The starting design is a 94-residue helical minibinder with no well-defined position on its target, a VRR-NUC domain-containing protein from metagenomes. All structures and effects on binding described here are computed predictions, not measurements.

Target sequence: MKRKDRFKIRITENNVKRLVKDYLDIKGYFHFPITQGLGAYKGIPDRIAVKNGKTIYIEVKKPGGKQSEHQIKFQVDLERAGGEYILITCFEDLINKII

Starting design: MSEKERRNYERMIEDVQMAIMLLQIAKRKKADLKEVARFAAQVLKNTAKKLPDAREVISIVEDLEEKFLRNPDGLEELIEGLEELLERTQRVVQ

In silico complex, binder last:
């Protein structure tokens, strides 16, 4: 794609979050956002999704976005405990990682 | 038009632009174009439900989806139809 013909649409984190919500709805997941408050475990991801008895923890970042140190630690701790953590940064992540 | 109606059309513009981009990415990555088209159409219909002309816009999206699913070689035709929908929606808000 030539630079002069490139789409002007910039993918934001909020755009990716909306795609995640819509995708989970269409795929039939029970899902809800995680709202952090005082005493919340640091690095808790954006959303939990459950289907067929399986729970996944979903963190959304825009393309090129980085997890915080707390988010990285959360992911490591969760995966060591056998949990499933999914980082979504783009459309390909969504369709490839959330079945 | 009210501010709420303007915001709803602006959201529709964003979603049509995103649908076009998703289909182009899916083509480049050789993803399942039918699955991507179904997802894009559902997003557009959900957003269109909030528009004053929801019935007309939903009908356009359904027709585009049906035509593509019947003839998946017609990706360029689907994209052209979405570009026309984009222009139509942009004219409403200027």
């Amino acid at each position: 794609m030539k630079r002069k013909d490139r789409f002007k649409i910039r993918i934001t984190e909020n755009n990716v979050k909306r795609l995640v919500k819509d995708y989970l709805d269409i795929k039939g997941y029970f899902h809800f956002p995680i709202t952090q408050g005082l005493g919340a475990y640091k690095g808790i991801p954006d959303r939990i999704a459950v289907k067929n008895g399986k729970t996944i923890y979903i963190e959304v970042k825009k393309p090129g976005g980085k997890q915080s140190e707390h988010q990285i630690k959360f992911q490591v701790d969760l995966e060591r405990a056998g949990g499933e953590y999914i980082l979504i940064t783009c459309f390909e992540d969504l369709i490839n990682k959330i079945i | 038009m009210s501010e709420k109606e303007r915001r709803n059309y602006e959201r529709m513009i964003e979603d049509v632009q995103m649908a076009i981009m998703l289909l182009q990415i899916a083509k480049r990555k050789k993803a399942d174009l039918k699955e991507v088209a179904r997802f894009a159409a559902q997003v557009l219909k959900n957003t269109a439900k909030k528009l004053p002309d929801a019935r007309e816009v939903i009908s356009i999206v359904e027709d585009l989806e049906e035509k593509f699913l019947r003839n998946p070689d017609g990706l360029e035709e689907l994209i052209e139809g979405l570009e026309e929908l984009l222009e139509r929606t942009q004219r409403v808000v200027q």

Step 1 introduces K29M+G at the end of binder helix 1 and in the loop after it, that is, K29M+K30G. Per the model, the pair greatly enhances recognition of the target. The binder now takes up a defined position, with M29 against target E92 and I95, while G30 makes no lasting contact. Methionine plausibly suits the nonpolar I95 better than lysine does, and glycine may ease the turn, but their contributions cannot be separated. This variant becomes the working design.

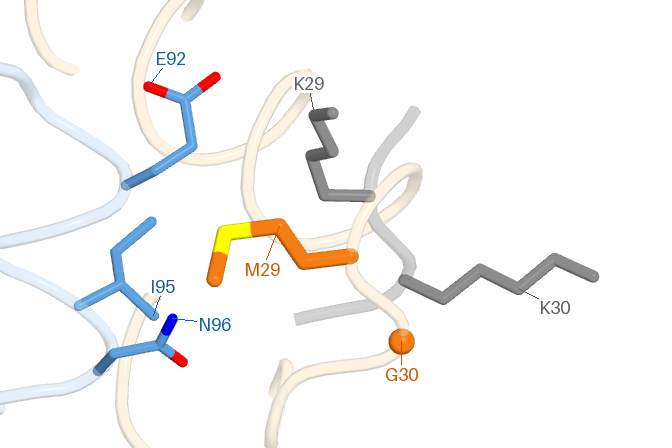
K29M+K30G beside target E92, I95 and N96, with old side chains in gray, new ones in orange and target residues in blue. Only one of the repeated predictions is pictured each time, with dashes for its possible hydrogen bonds; the text goes by what most predictions agree on, which may be fewer bonds.

Step 2 tests E35L+L86M, in helices 2 and 4, and the variant is predicted to associate far less readily than the working design. Binder L86 rests on target F7, whereas M86 finds no steady partner, and position 35 stays marginal. Helix 1 also loses contacts with target F91 and I95, while helix 2 picks up F91, apparently a poor exchange. Neither mutation is kept.

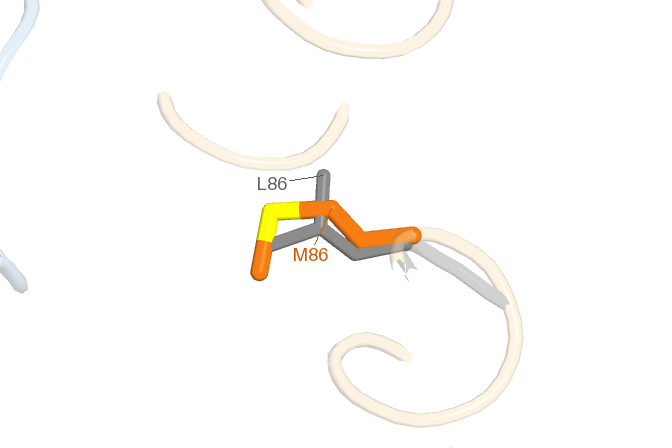
L86M, with the old binder laid onto the new pose and no target residue close enough to draw.

In step 3, the E14Q+V43Y variant should bind less tightly than the working design, and is set aside. Binder E14, in helix 1, forms a salt bridge with target R18, but neutral Q14 only grazes that arginine and N15. In helix 2, Y43 keeps the valine's contact with target D22 and adds L19. The lost charge pair is the likelier cost.

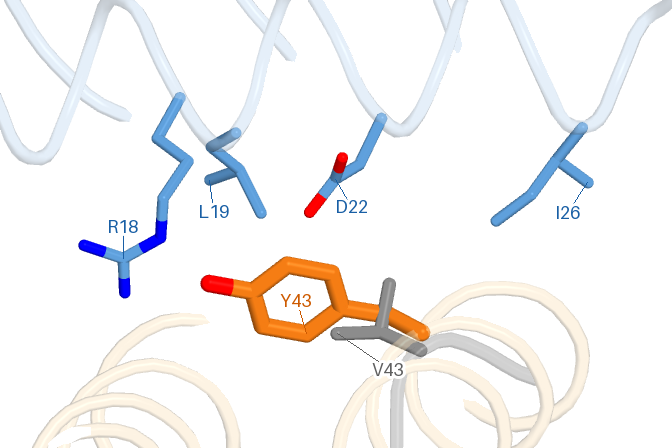
V43Y with target R18, L19, D22 and I26.

Step 4 makes M21W+L22M in helix 1, which sharply lowers predicted affinity relative to the working design. Binder M21 lies against target I9, I11 and F91, and the tryptophan trades I9 for C90. Binder position 22 keeps target F91 but exchanges I95 for L19. The whole binder shifts, pulling its M18 off target F91 and its F39 off target I99, perhaps to make room for the indole ring. The pair is dropped.

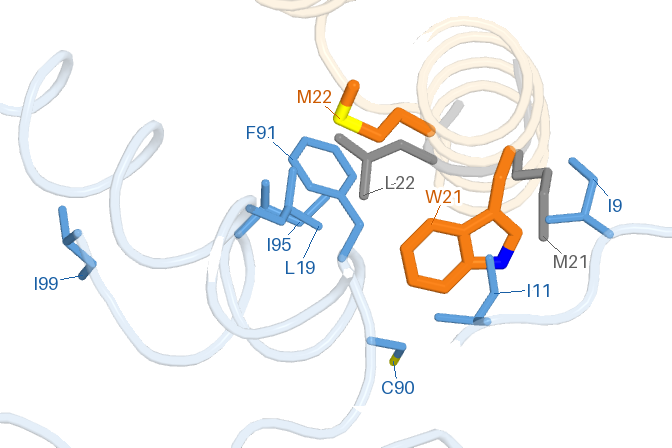
M21W+L22M among target I9, I11, L19, C90, F91, I95 and I99.

In step 5, the N46F+L86F variant shows much poorer modelled binding and is discarded. In the working design, N46 of helix 2 just reaches target I26, and L86 meets target F7. With both phenylalanines, the binder can no longer be placed reliably. The rings may be too bulky, but there are no dependable new contacts to confirm this.

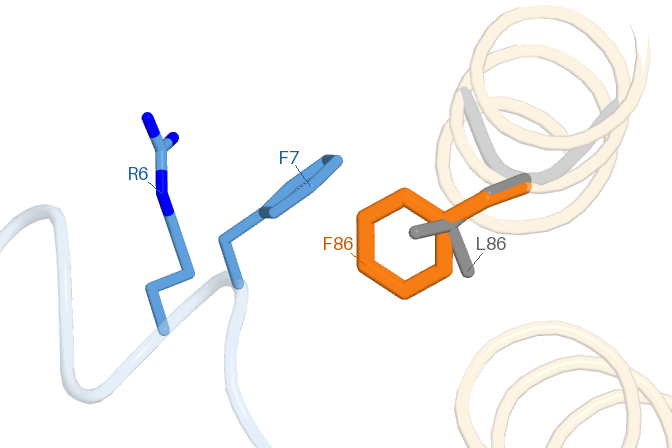
L86F near target R6 and F7, with the variant laid onto the earlier design's pose.

After L22F+I25K in step 6, the computed affinity is far lower. Both original helix 1 side chains cover target F91 and I95, and binder I25 also touches target E92. The new K25 forms a salt bridge with E92 but leaves both hydrophobic residues, while F22 moves from target I95 to L19. Binder M18 and M21 lose target F91 as well. A charge pair seems a poor substitute for this nonpolar packing, and the working design stands.

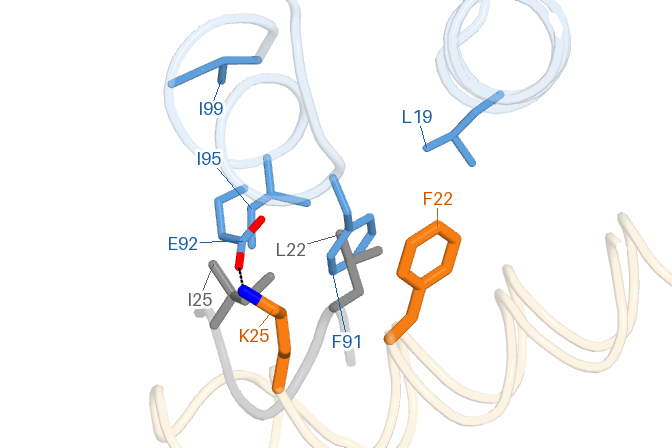
L22F+I25K with target L19, F91, E92, I95 and I99.

Step 7 places R11W+E14Y in helix 1 and, per the model, severely impairs recognition. W11 still lies against target R18 and removes the like-charge pairing of the two arginines. Y14 contacts target I9 and hydrogen-bonds to N15, but gives up the salt bridge to R18. That loss, along with packing lost at binder M18, L22 and I25, probably outweighs the gains. The mutations are not retained.

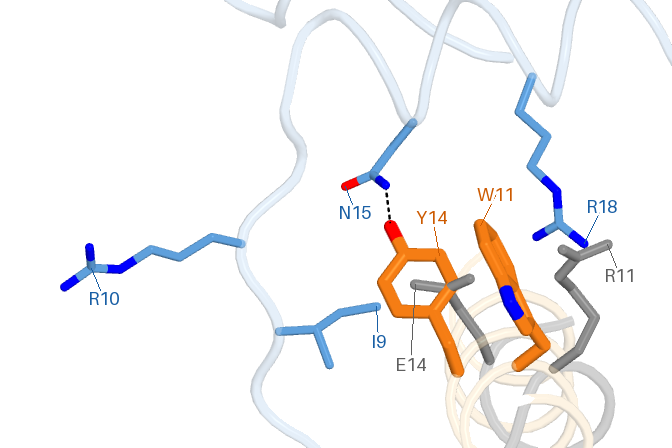
R11W+E14Y beside target I9, R10, N15 and R18.

Step 8 tests A31M+E83A, giving a variant expected to associate much less readily than the working design. Binder A31, in a loop, only brushes target I95, and E83, in helix 4, only brushes target F7, yet the variant has no settled position. Such light contacts do not explain so large an effect. The working design is unchanged.

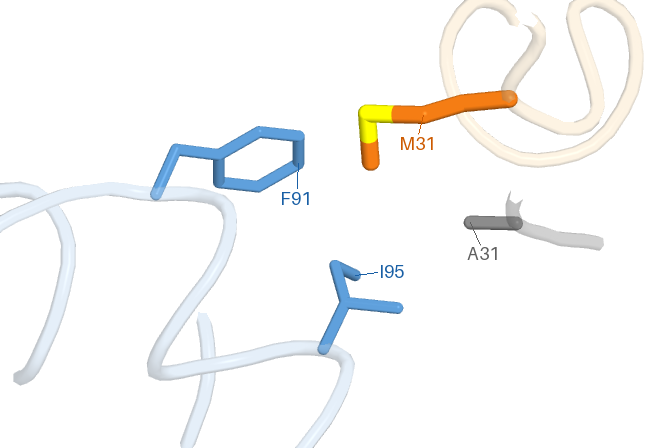
A31M near target F91 and I95.

The R11H+V36F variant of step 9 should bind less tightly than the working design, and is not kept. Binder H11 preserves the contact with target R18, and F36, in helix 2, presses on target I95 and I99, which the valine scarcely reaches. Both changes look harmless locally. However, binder D15 now sits near target D22, and repulsion between these acids may contribute to the decline.

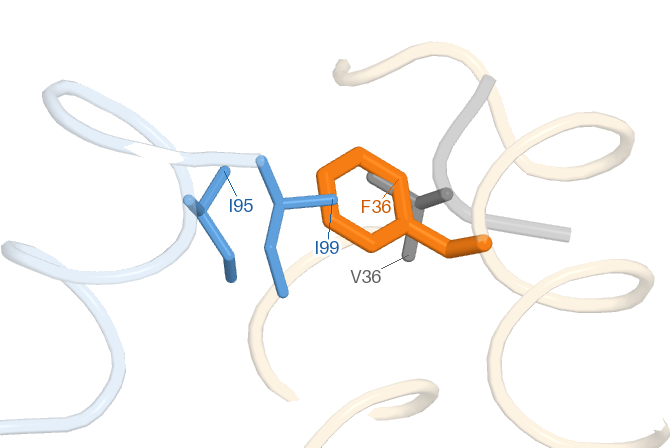
V36F with target I95 and I99.

In step 10, R11M+F39V lowers predicted affinity far below that of the working design. Binder F39, in helix 2, spans target L19, Y23, I26 and I99, whereas valine reaches only Y23 and I26, probably leaving this hydrophobic patch underfilled. M11 stays on target R18, and a new salt bridge from binder E35 to target K27 does not appear to compensate. The pair is discarded.

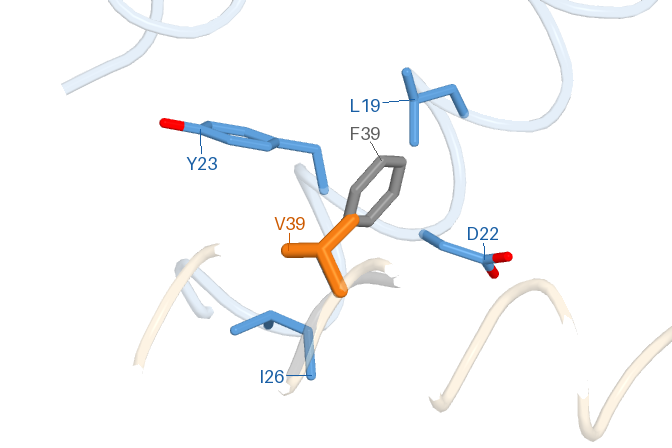
F39V with target L19, D22, Y23 and I26, the old binder laid onto the new pose.

The V43N+L86Y variant of step 11 shows far poorer predicted binding and is also dropped. Binder V43 and L86 lie against target D22 and F7 respectively, and after their replacement no clear binding arrangement emerges. Both mutations add polarity where aliphatic side chains make contact. Methionine, phenylalanine and tyrosine at position 86 all accompany large losses, which suggests a preference for leucine, although each comes with another mutation.

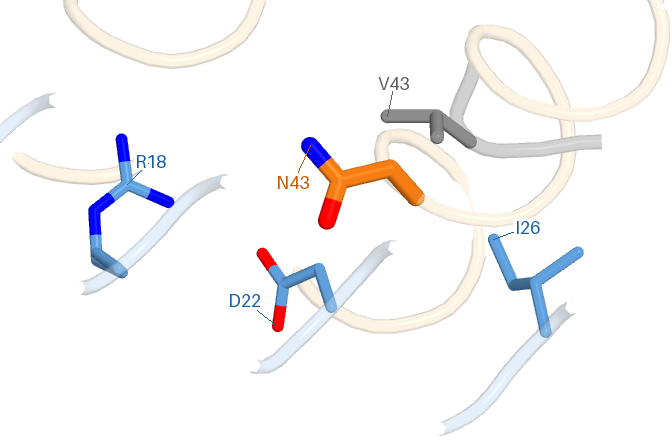
V43N beside target R18, D22 and I26.

After M29K+Q42R in step 12, the modelled affinity is much lower. The mutations put positive charges where binder M29 meets target E92 and I95 and where Q42, in helix 2, meets target I26. Like the starting design, which also has K29, the variant lacks a defined position. This fits a role for methionine in step 1, though Q42R may share the blame. The working design keeps M29 and Q42.

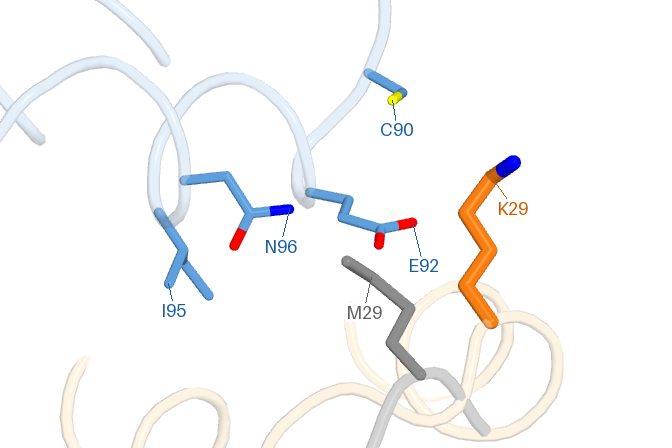
M29K near target C90, E92, I95 and N96.

Step 13 introduces M21Q+Q24E in helix 1, which, per the model, enhances recognition of the target. Binder position 21 gives up its packing on target I9, I11 and F91, and the glutamine instead lies along K8 and hydrogen-bonds to the I9 backbone. An amide plausibly suits this loop, whose backbone is not tied up in a helix. Binder position 24, previously without a steady partner, now skims target K8. Farther away, binder E87 gains a salt bridge with target R6 and contact with F7. Both mutations are carried into the new working design.

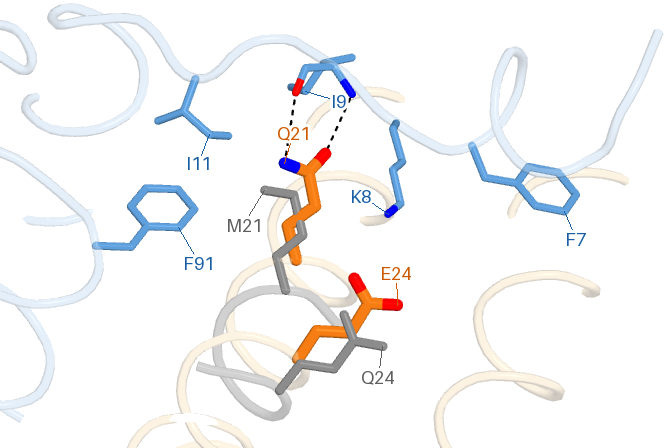
M21Q+Q24E with target F7, K8, I9, I11 and F91.

Step 14 tests E24N+A26Y in helix 1, and the variant is predicted to associate far less readily than the new working design. Binder E24 and A26 make only glancing contact with target K8 and I95 respectively, but the variant cannot be positioned with confidence. Tyrosine may not fit in the space of an alanine, and asparagine removes a possible attraction to K8. Neither is adopted.

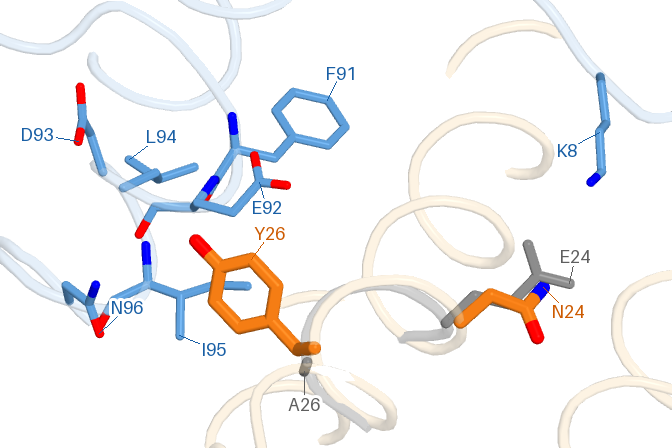
E24N+A26Y near target K8 and F91 through N96, with the variant laid onto the earlier design's pose.

In step 15, the M18Q+E35S variant should bind much less tightly than the working design, and is set aside. Binder M18, in helix 1, nestles among target N15, L19 and F91, while E35 hardly reaches target I99. The variant has no reliable placement, most plausibly because a polar amide is a poor partner for the leucine and phenylalanine.

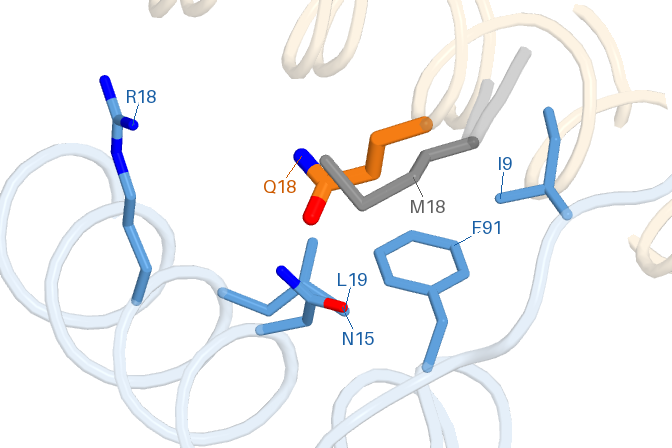
M18Q among target I9, N15, R18, L19 and F91.

Step 16 makes M18G+I79A, which greatly lowers computed affinity from the working design's level. Of the methionine's contacts, G18 retains only a faint one with target F91. The binder shifts, losing the hydrogen bond from E14 to target N15 and the contacts of L86 with target F7 and of E87 with target R6. Position 79, in helix 4, has no steady target contact before or after, so any effect there is probably through the binder's fold. The pair is not kept.

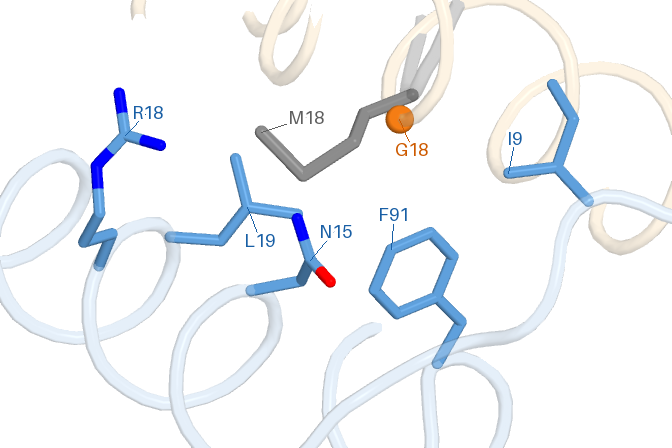
M18G with target I9, N15, R18, L19 and F91.

After Q21K+E87D in step 17, the predicted affinity is far lower. Binder K21 touches target I11, without the glutamine's hydrogen bond to the I9 backbone. D87 keeps the negative charge but, one methylene shorter, no longer engages target R6 or F7, which suggests that reach matters. The binder shifts, its M18 leaving target F91 and its L22 and I25 leaving target I95. Both mutations are dropped.

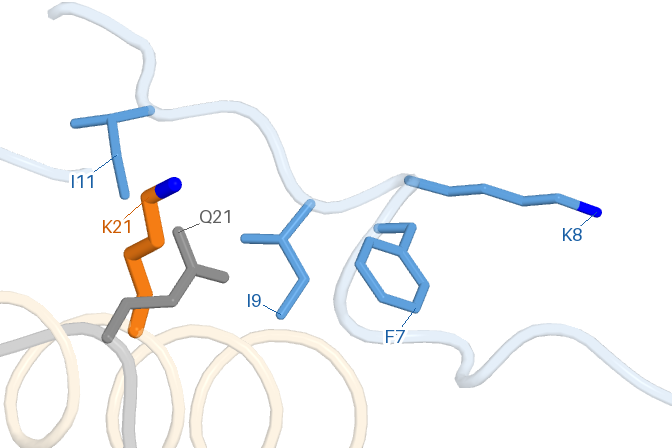
Q21K beside target F7, K8, I9 and I11.

The best design overall is that of step 13, which carries M21Q+Q24E+K29M+K30G. It is predicted to bind far better than the starting design, through a confidently modelled interface.

Final design: MSEKERRNYERMIEDVQMAIQLLEIAKRMGADLKEVARFAAQVLKNTAKKLPDAREVISIVEDLEEKFLRNPDGLEELIEGLEELLERTQRVVQ

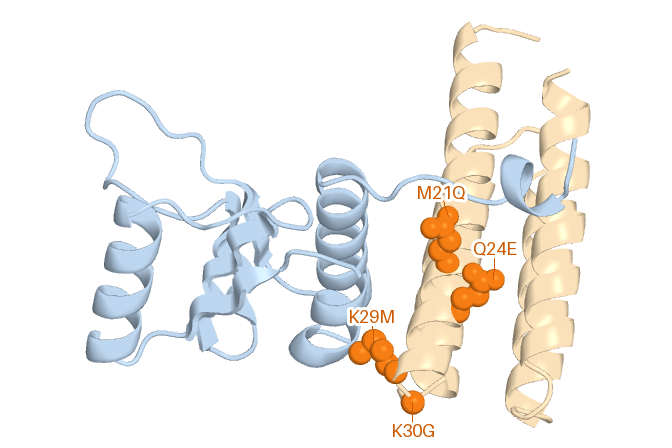
The whole final complex, with the target in pale blue, the binder in pale orange and side chains that differ from the start as orange spheres.

For this target, the predictions favor a hydrophobic center with well-placed polar contacts around it, although the paired mutations make each single-position preference an inference. Binder helix 1 supplies nonpolar side chains of moderate size, M18, L22, I25 and M29, which together cover target L19, F91 and I95. Helix 2 adds a large aromatic, F39, across target L19, Y23, I26 and I99, supported by Q42 on target I26 and V43 on target D22. Helix 4 places a leucine, L86, on target F7.

Around this center, the predictions favor acids facing the target's arginines: binder E14 and D15 pair with target R18, E83 with target R3, and E87 with target R6. At binder position 21, they favor a glutamine able to hydrogen-bond to the backbone of target I9. They disfavor polar or charged replacements in the hydrophobic center, smaller side chains at binder positions 18 and 39, and neutralizing E14 or shortening E87. Added aromatic bulk also fares poorly in every pair tried, and a new local contact is not expected to help when it displaces helix 1 from target F91 and I95.